A nanobody against a bacterial DUF2945 domain

The site on this bacterial DUF2945 domain-containing protein posed a problem of mixed chemistry. Its strands carried isoleucines and phenylalanines among charged residues, with polar loops alongside, so a binder had to cover greasy side chains without stranding the charges next to them.

The target sequence: MSSFRAGDHVSWNAEAHRVTGFIIEICSADIDFNGLTHHATQHEPRYFIKPDNSDDIAIHSASALTKIDPGLL

The starting binder, a 115-residue nanobody: QVQLQESGGGLVQPGGSLRLSCAASGSIFSILLMGWYRQPPGKQREWVATILRSGFTSYADSVKGRFAISRDNAKNTVYLQMNDLKPEDTAVYYCNAFQDGVHSWGQGTQVTVSS

Predicted structure:
């Protein structure tokens, strides 16, 4: 089970470089988004992410994401 | 399951504007995703615009800068403002909502852009 939730700051790879953003929605069923069908289950949900430096919403599985912990000292 | 009814279609000249409405049978507050698709004559249905319940929007490249999607939770309605209409925007426009793991579709409203 993924431990990600809305409000988490995450990073992922996009076209050979790392990008960052915040999770805004979580979907646990197959969903059509922006003309494409995204497969999802409760075990393997899809995360909608607002990138820090783009207005283009990203959608990824947990395996593509790394949690960024802003408060760890 | 939410029921959707589109309205606001019609005949308009190139360069004109229309506002489509999609009335839902119940509250849209918790509906994750709503959007518009269209089916041009003789073509497959294509995606037009999406709005998430968080307020974020996305648009197909062919309509960016001309169309605006919005949602009014108090009225349980989603709108598509269509400006600078072109003949290639002629289609049946369908409202869509994703709720309870499924997409629900309306019956469609005809938009015809012709001089």

All structures were computed, and every change in binding was a prediction rather than a measurement. Numbering ran sequentially along each chain, not by an antibody scheme. All mutations were in the binder, each round building on the running best.

Round 1 changed CDR2: Ser54 to Asn, Phe56 to Leu and Ser58 to Arg. Ser54 had grazed target Ile24 and Glu25, Phe56 had rested on target Ile24, Lys50 and Ile57, and Ser58 had hydrogen-bonded to target Asn34. Of the two designs, the running best was predicted to bind far better. The variant had no reliable pose, so the loss of a ring and the arrival of a bulky charge were only suspects.

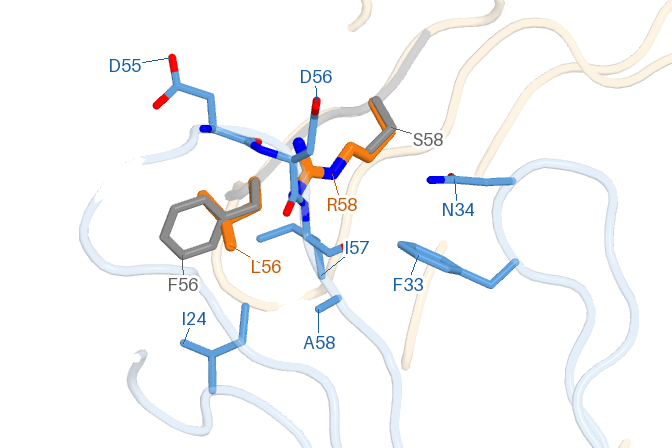
Ser58 to Arg and Phe56 to Leu, overlaid on the earlier pose, with old side chains gray, new ones orange and target residues, including Ile24, Asn34 and Ile57, blue. Each close-up shows one of several predicted models, with close polar atoms joined by dashes; the description keeps to bonds found in a majority of the models.

Round 2 paired Phe56 to Gln with His103 to Tyr. Besides the ring's contacts, this involved CDR3, where His103 had lain against target Ile31 and Asp32 and bonded to the latter's backbone. Predicted binding dropped, and the variant could not be placed with confidence. An amide was perhaps poor cover for isoleucines.

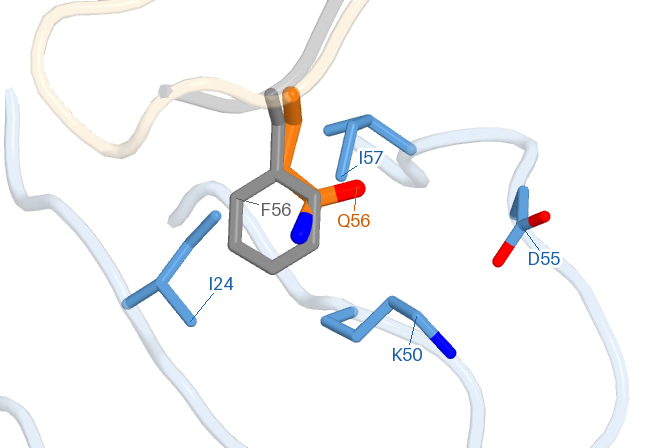
Phe56 to Gln beside target Ile24, Lys50 and Ile57.

Round 3 repeated those two mutations and added Leu33 to Phe in CDR1, where the leucine had touched target Ile31 and Phe33. Computationally, this binder compared unfavorably with the running best. Its pose was also uncertain, and the added ring brought no evident rescue.

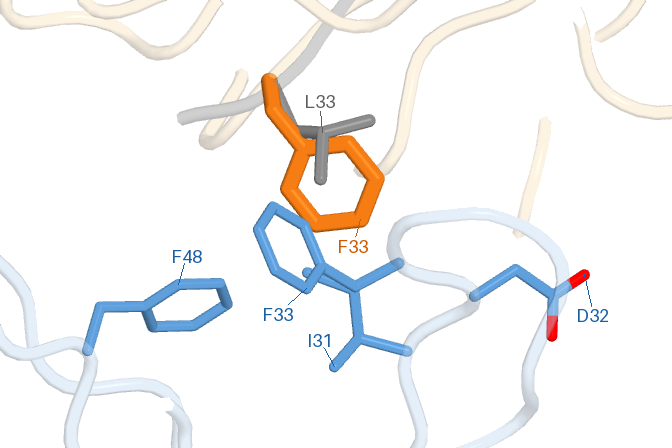
Leu33 to Phe, overlaid on the earlier pose near target Ile31 and Phe33.

Round 4 made Leu32 to Ile, Ser58 to Gly and Phe98 to Trp. Leu32 had contacted target Glu25 and Cys27, Ser58 had bonded to target Asn34, and Phe98 had spanned target Cys27, Ala29, Asp30 and Ile31. The running best was the stronger predicted binder. No dependable pose emerged, though glycine necessarily gave up the hydroxyl and tryptophan may have been too large.

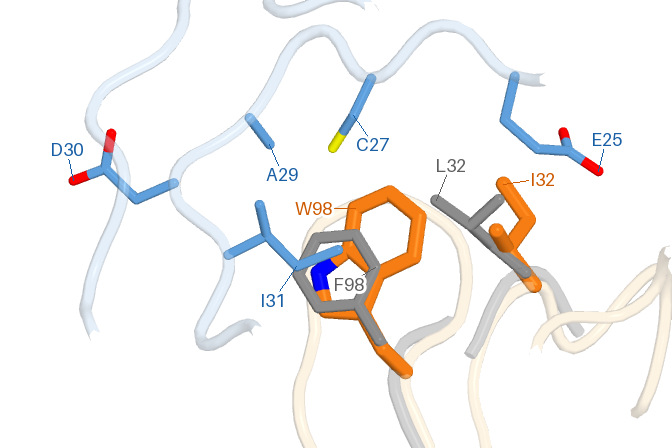
Phe98 to Trp and Leu32 to Ile, overlaid on the earlier pose near target Glu25, Cys27 and Ile31.

Round 5 made Ser54 to Gln and Gly101 to Thr. Ser54 had only skimmed target Ile24 and Glu25, and Gly101 target Ala29 and Asp30. Predicted binding rose, and both mutations were carried forward. Gln54 hydrogen-bonded to target Glu25 and the Ile24 backbone, while Thr101 settled on target Ala29. The longer amide plausibly bridged a gap that serine could not, although the two mutations shared the credit. Nearby, binder Leu52 traded target Phe48 for Ile57, and Phe56 picked up target Asp55.

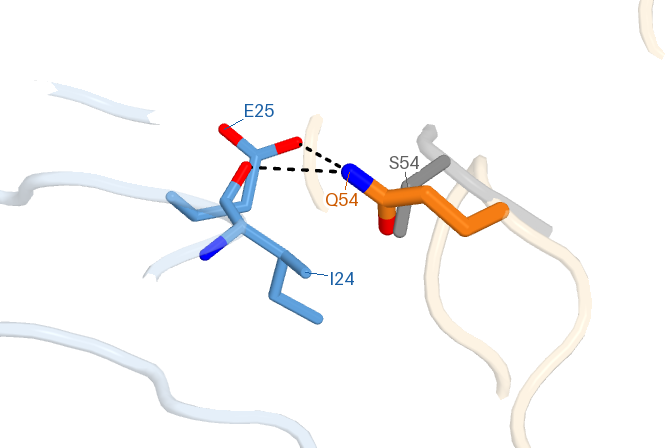
Ser54 to Gln beside target Ile24 and Glu25.

Round 6 made Leu32 to Ser, Gln54 to Ser and Phe56 to Arg. Leu32 had leaned on target Glu25, Gln54 had made its new bonds, and Phe56 had covered target Ile24, Lys50, Asp55 and Ile57. In the computation, the variant bound far less favorably than the running best. It lacked a trustworthy pose; the amide was gone, and arginine may have sat badly near target Lys50.

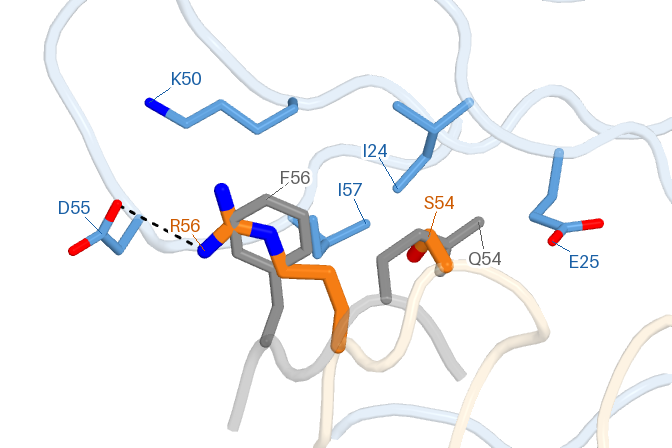
Phe56 to Arg and Gln54 to Ser near target Ile24, Glu25 and Lys50.

Round 7 made Leu52 to Glu, Phe56 to Leu and Ser58 to Asp. Leu52 had touched target Phe33 and Ile57, Phe56 the patch around target Ile24, and Ser58 target Asn34. The running best was by far the better predicted binder, and the variant's placement was unresolved. Burying a carboxylate against hydrophobic residues was one likely cost.

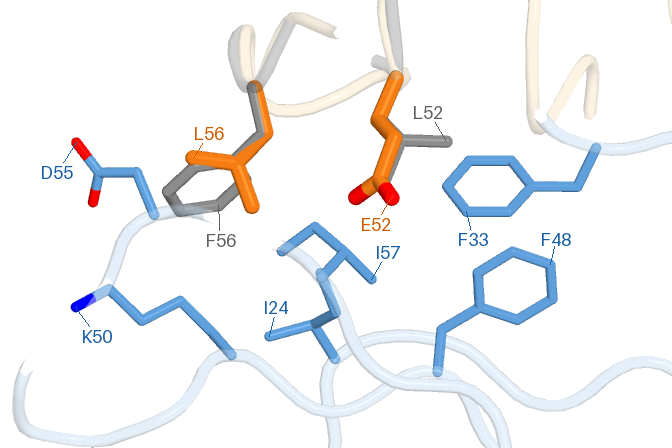
Phe56 to Leu and Leu52 to Glu, overlaid on the earlier pose near target Ile24, Phe33 and Ile57.

Round 8 made Thr50 to Val, Phe56 to Val and His103 to Asp. Thr50 had contacted target Phe33 and bonded to Asn34, Phe56 had covered its usual patch, and His103 had bonded to the target's Asp32 backbone. Modelled binding fell steeply, with no convincing pose. The valines removed a hydroxyl and a ring, and Asp103 may have been repelled by target Asp32.

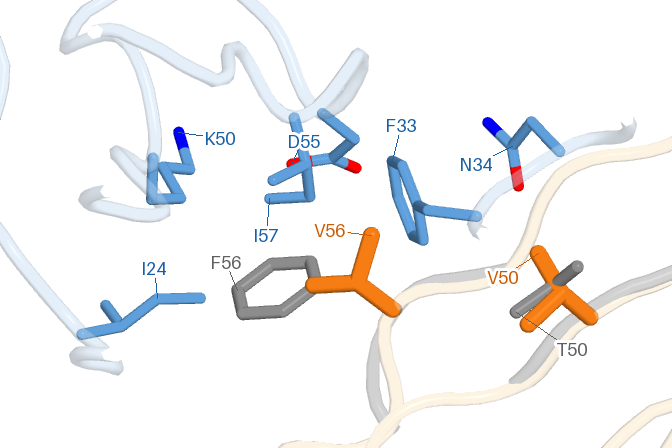
Phe56 to Val and Thr50 to Val, overlaid on the earlier pose near target Ile24, Phe33 and Asn34.

Round 9 made Phe56 to Tyr and Phe98 to Ile. The first ring had lain on target Ile24, Lys50, Asp55 and Ile57, the second on target Cys27 and Ile31. Computationally, the variant compared favorably with the running best, and it took over. Tyr56 kept both target isoleucines, and Ile98 kept target Ile31. The pose shifted: framework Tyr37 gained a hydrogen bond to target Asp32, binder Leu33 reached target Glu25 and Cys27, and binder Thr50 lost its bond to target Asn34. The gain may have come from this reseating, since both mutated residues had fewer partners.

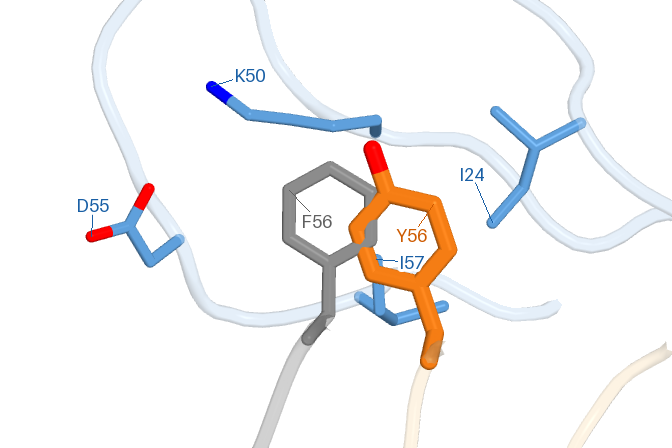
Phe56 to Tyr near target Ile24, Lys50, Asp55 and Ile57.

Round 10 made Leu33 to Arg, Leu52 to Pro and Arg53 to Gly. Leu33 had touched target Glu25, Cys27 and Ile31, Leu52 target Glu25, Phe33 and Phe48, and Arg53 had formed a salt bridge with target Glu25 and bonded to the Ile26 backbone. Prediction favored the running best by a wide margin. The variant found no settled pose. Glycine could not form the salt bridge, and proline may have distorted CDR2.

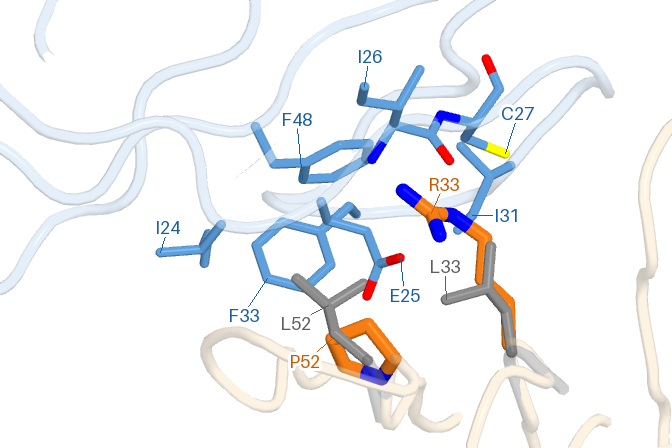
Leu33 to Arg and Leu52 to Pro, overlaid on the earlier pose near target Glu25, Ile31 and Phe33.

Round 11 made Leu33 to Ala, Leu52 to Ile and Thr57 to Val. The leucines had the contacts just described, and Thr57 had brushed target Phe33. Predicted binding increased, and all three were kept. Ala33 hardly reached target Ile31, Ile52 held target Phe33 and Phe48, and Val57 remained peripheral. Binder Leu32 regained target Glu25 and Cys27, and Gln54 closed onto target Ile24, while Arg53 kept its salt bridge but lost other contacts with Glu25. Trimming position 33 possibly let its neighbors seat better, but no variant isolated that effect.

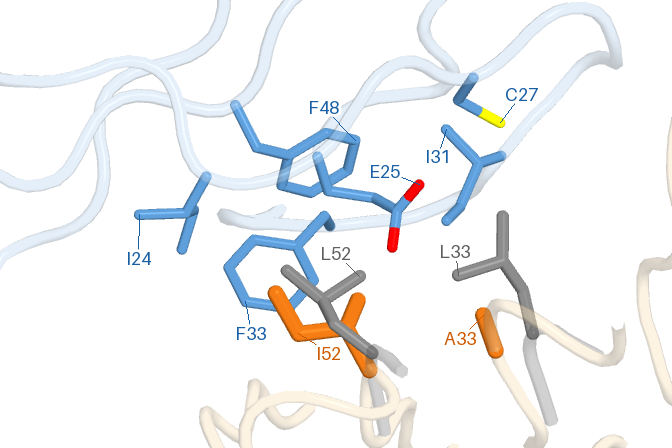
Leu52 to Ile and Leu33 to Ala near target Ile31, Phe33 and Phe48.

Round 12 made Leu32 to His and Ile98 to Leu. Leu32 had rested on target Glu25 and Cys27, and Ile98 on target Ile31. The variant's computed binding compared unfavorably with that of the running best. His32 gained hydrogen bonds to target Glu25 and the Ile26 backbone, but Leu98 moved to target Cys27, and binder Thr50 also let go of target Ile31. Uncovering that isoleucine may have cost more than the bonds repaid.

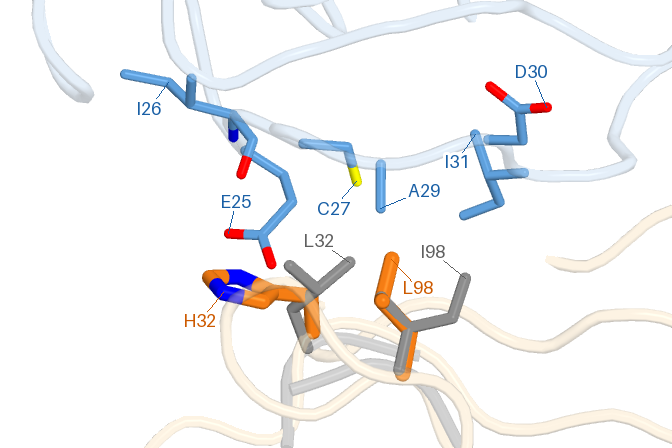
Leu32 to His and Ile98 to Leu near target Glu25, Ile26, Cys27 and Ile31.

Round 13 made Ile52 to Lys and Ser58 to Thr. Ile52 had sat against target Phe33 and Phe48, while Ser58 had touched target Phe33 and bonded to the Asn34 backbone. The running best was much the stronger predicted binder. No reliable pose was found, but as with glutamate earlier, a charge at 52 probably suited the hydrophobic surface poorly.

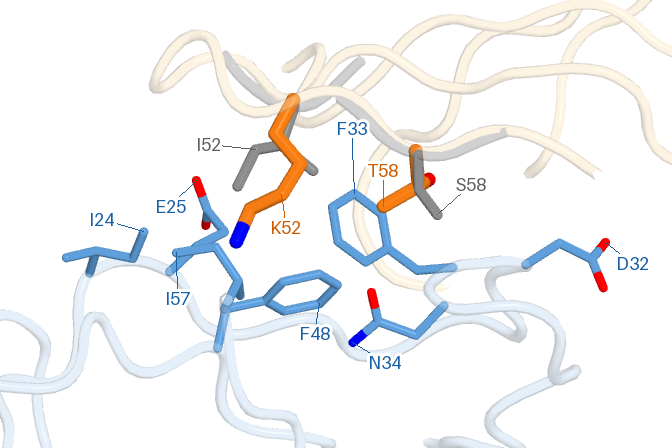
Ile52 to Lys and Ser58 to Thr, overlaid on the earlier pose near target Phe33, Asn34 and Phe48.

Round 14 made Thr50 to Met and Arg53 to His. Thr50 had contacted target Ile31 and Phe33 and bonded to the Asp32 backbone, and Arg53 had paired with target Glu25. Predicted binding dropped sharply, and the pose became uncertain. Methionine lacked the hydroxyl, and a shorter, mostly neutral histidine was unlikely to sustain the salt bridge.

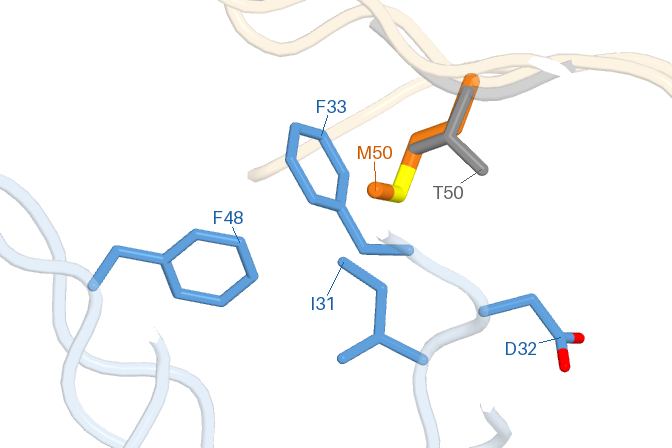
Thr50 to Met, overlaid on the earlier pose near target Ile31, Asp32 and Phe33.

Round 15 combined Leu32 to His with Tyr56 to Lys. Leu32 had met target Glu25 and Cys27, and Tyr56 target Ile24 and Ile57. Computationally, this binder fell far short of the running best and could not be confidently positioned. His32 had allowed a pose in round 12, so suspicion fell more on the lysine.

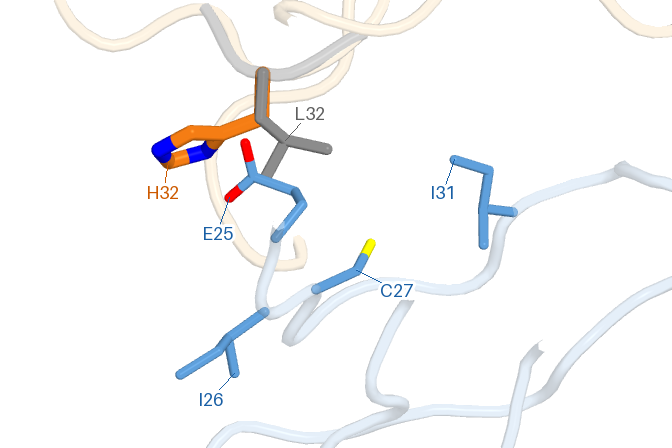
Leu32 to His, overlaid on the earlier pose near target Glu25 and Cys27.

Round 16 made Ser58 to Asp and Asp100 to Gly. Ser58 had engaged target Phe33 and the Asn34 backbone, while Asp100 had only grazed target Ser28 and Ala29. Of the two designs, the running best was expected to bind better. Asp58 kept serine's partners and added a bond to the target's Gly35 backbone, and Gly100 stayed marginal. The contacts did not explain the loss, though partly burying a charge or loosening CDR3 could have contributed.

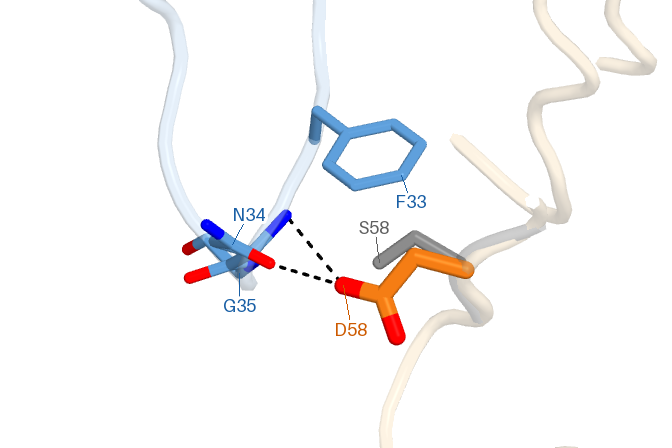
Ser58 to Asp beside target Phe33, Asn34 and Gly35.

Round 17 paired Ser58 to Asp with Tyr56 to Leu, replacing the same serine and the ring that had covered target Ile24 and Ile57. Modelled binding declined steeply. Asp58 behaved as before, but Leu56 reached only target Ile57. The deeper loss than in round 16 suggested that the ring mattered, although position 100 also differed between those variants.

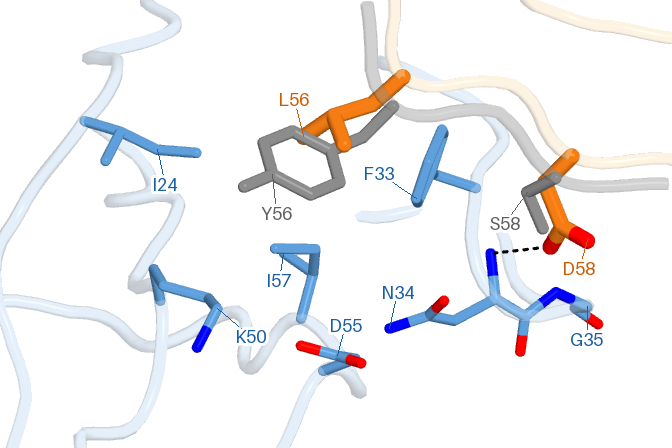
Tyr56 to Leu and Ser58 to Asp near target Ile24, Asn34 and Ile57.

Round 18 made Tyr56 to Gly and Thr101 to Pro. Tyr56 had covered the two target isoleucines, whereas Thr101 by then only skirted target Ser28, Ala29 and Gln42. The variant's computed binding was far poorer than the running best's, without a credible pose. Glycine left nothing to cover the isoleucines, and proline may have bent CDR3.

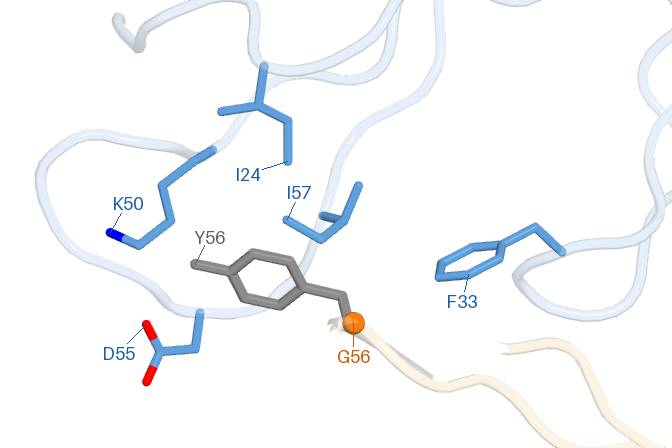
Tyr56 to Gly, overlaid on the earlier pose near target Ile24 and Ile57.

Round 19 made Ala33 to Ile and Tyr56 to Leu. Ala33 had scarcely met target Ile31, and Tyr56 had lain on target Ile24 and Ile57. The running best was again far ahead in predicted binding. Leu56 touched both isoleucines and Ile33 gained target Cys27 and Ile31, but binder Ile52 lost target Phe33 and Ile98 lost target Ile31. Bulk at 33 may have displaced those contacts, and leucine may have been a poor substitute for a flat ring.

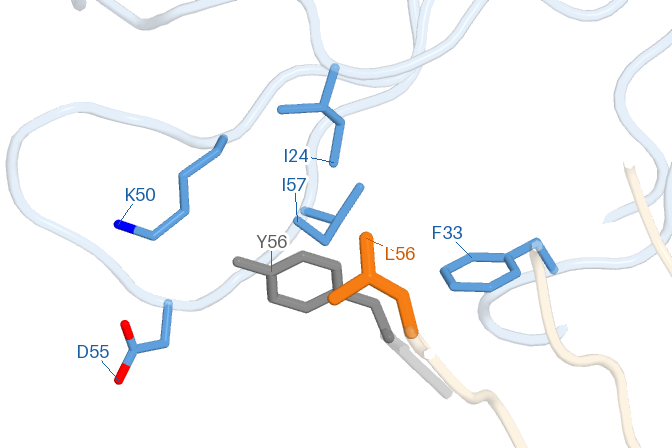
Tyr56 to Leu near target Ile24 and Ile57.

The best design overall came from round 11 and carried Ala33, Ile52, Gln54, Tyr56, Val57, Ile98 and Thr101. Its interface was confidently modelled, and it was predicted to bind far better than the start.

Its sequence: QVQLQESGGGLVQPGGSLRLSCAASGSIFSILAMGWYRQPPGKQREWVATIIRQGYVSYADSVKGRFAISRDNAKNTVYLQMNDLKPEDTAVYYCNAIQDTVHSWGQGTQVTVSS

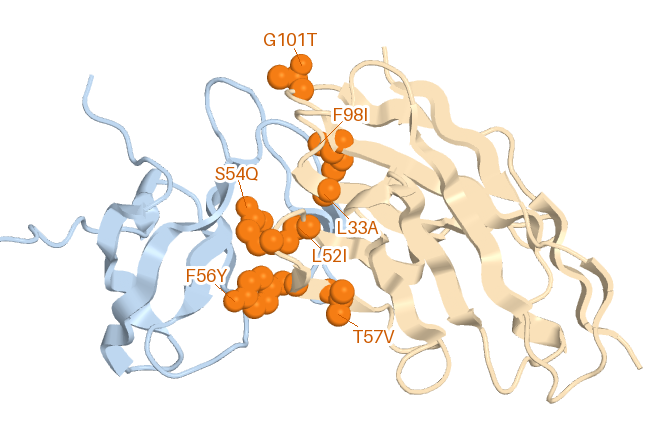
The final complex, with the target pale blue, the binder pale orange and side chains that differ from the start as orange spheres.

Although mutations always came in groups, the predictions favored a consistent surface. The clearest preference was an aromatic ring at binder position 56, over target Ile24 and Ile57; every variant without one lost ground. They also favored an aliphatic residue at 52 against target Phe33 and Phe48, isoleucine at 98 on target Ile31, leucine at 32 by target Cys27, and a small residue at 33. Polar binder groups met the edges: Arg53 and Gln54 at target Glu25, the small hydroxyl residues Thr50 and Ser58 at the backbone of target Asp32 and Asn34, and His103 at that of Asp30. Framework Tyr37 and Trp47, never varied, flanked target Asp32. The predictions argued against charges at 52, 56 or 58, bulk at 33, giving up Arg53, and trading hydrophobic cover for extra hydrogen bonds.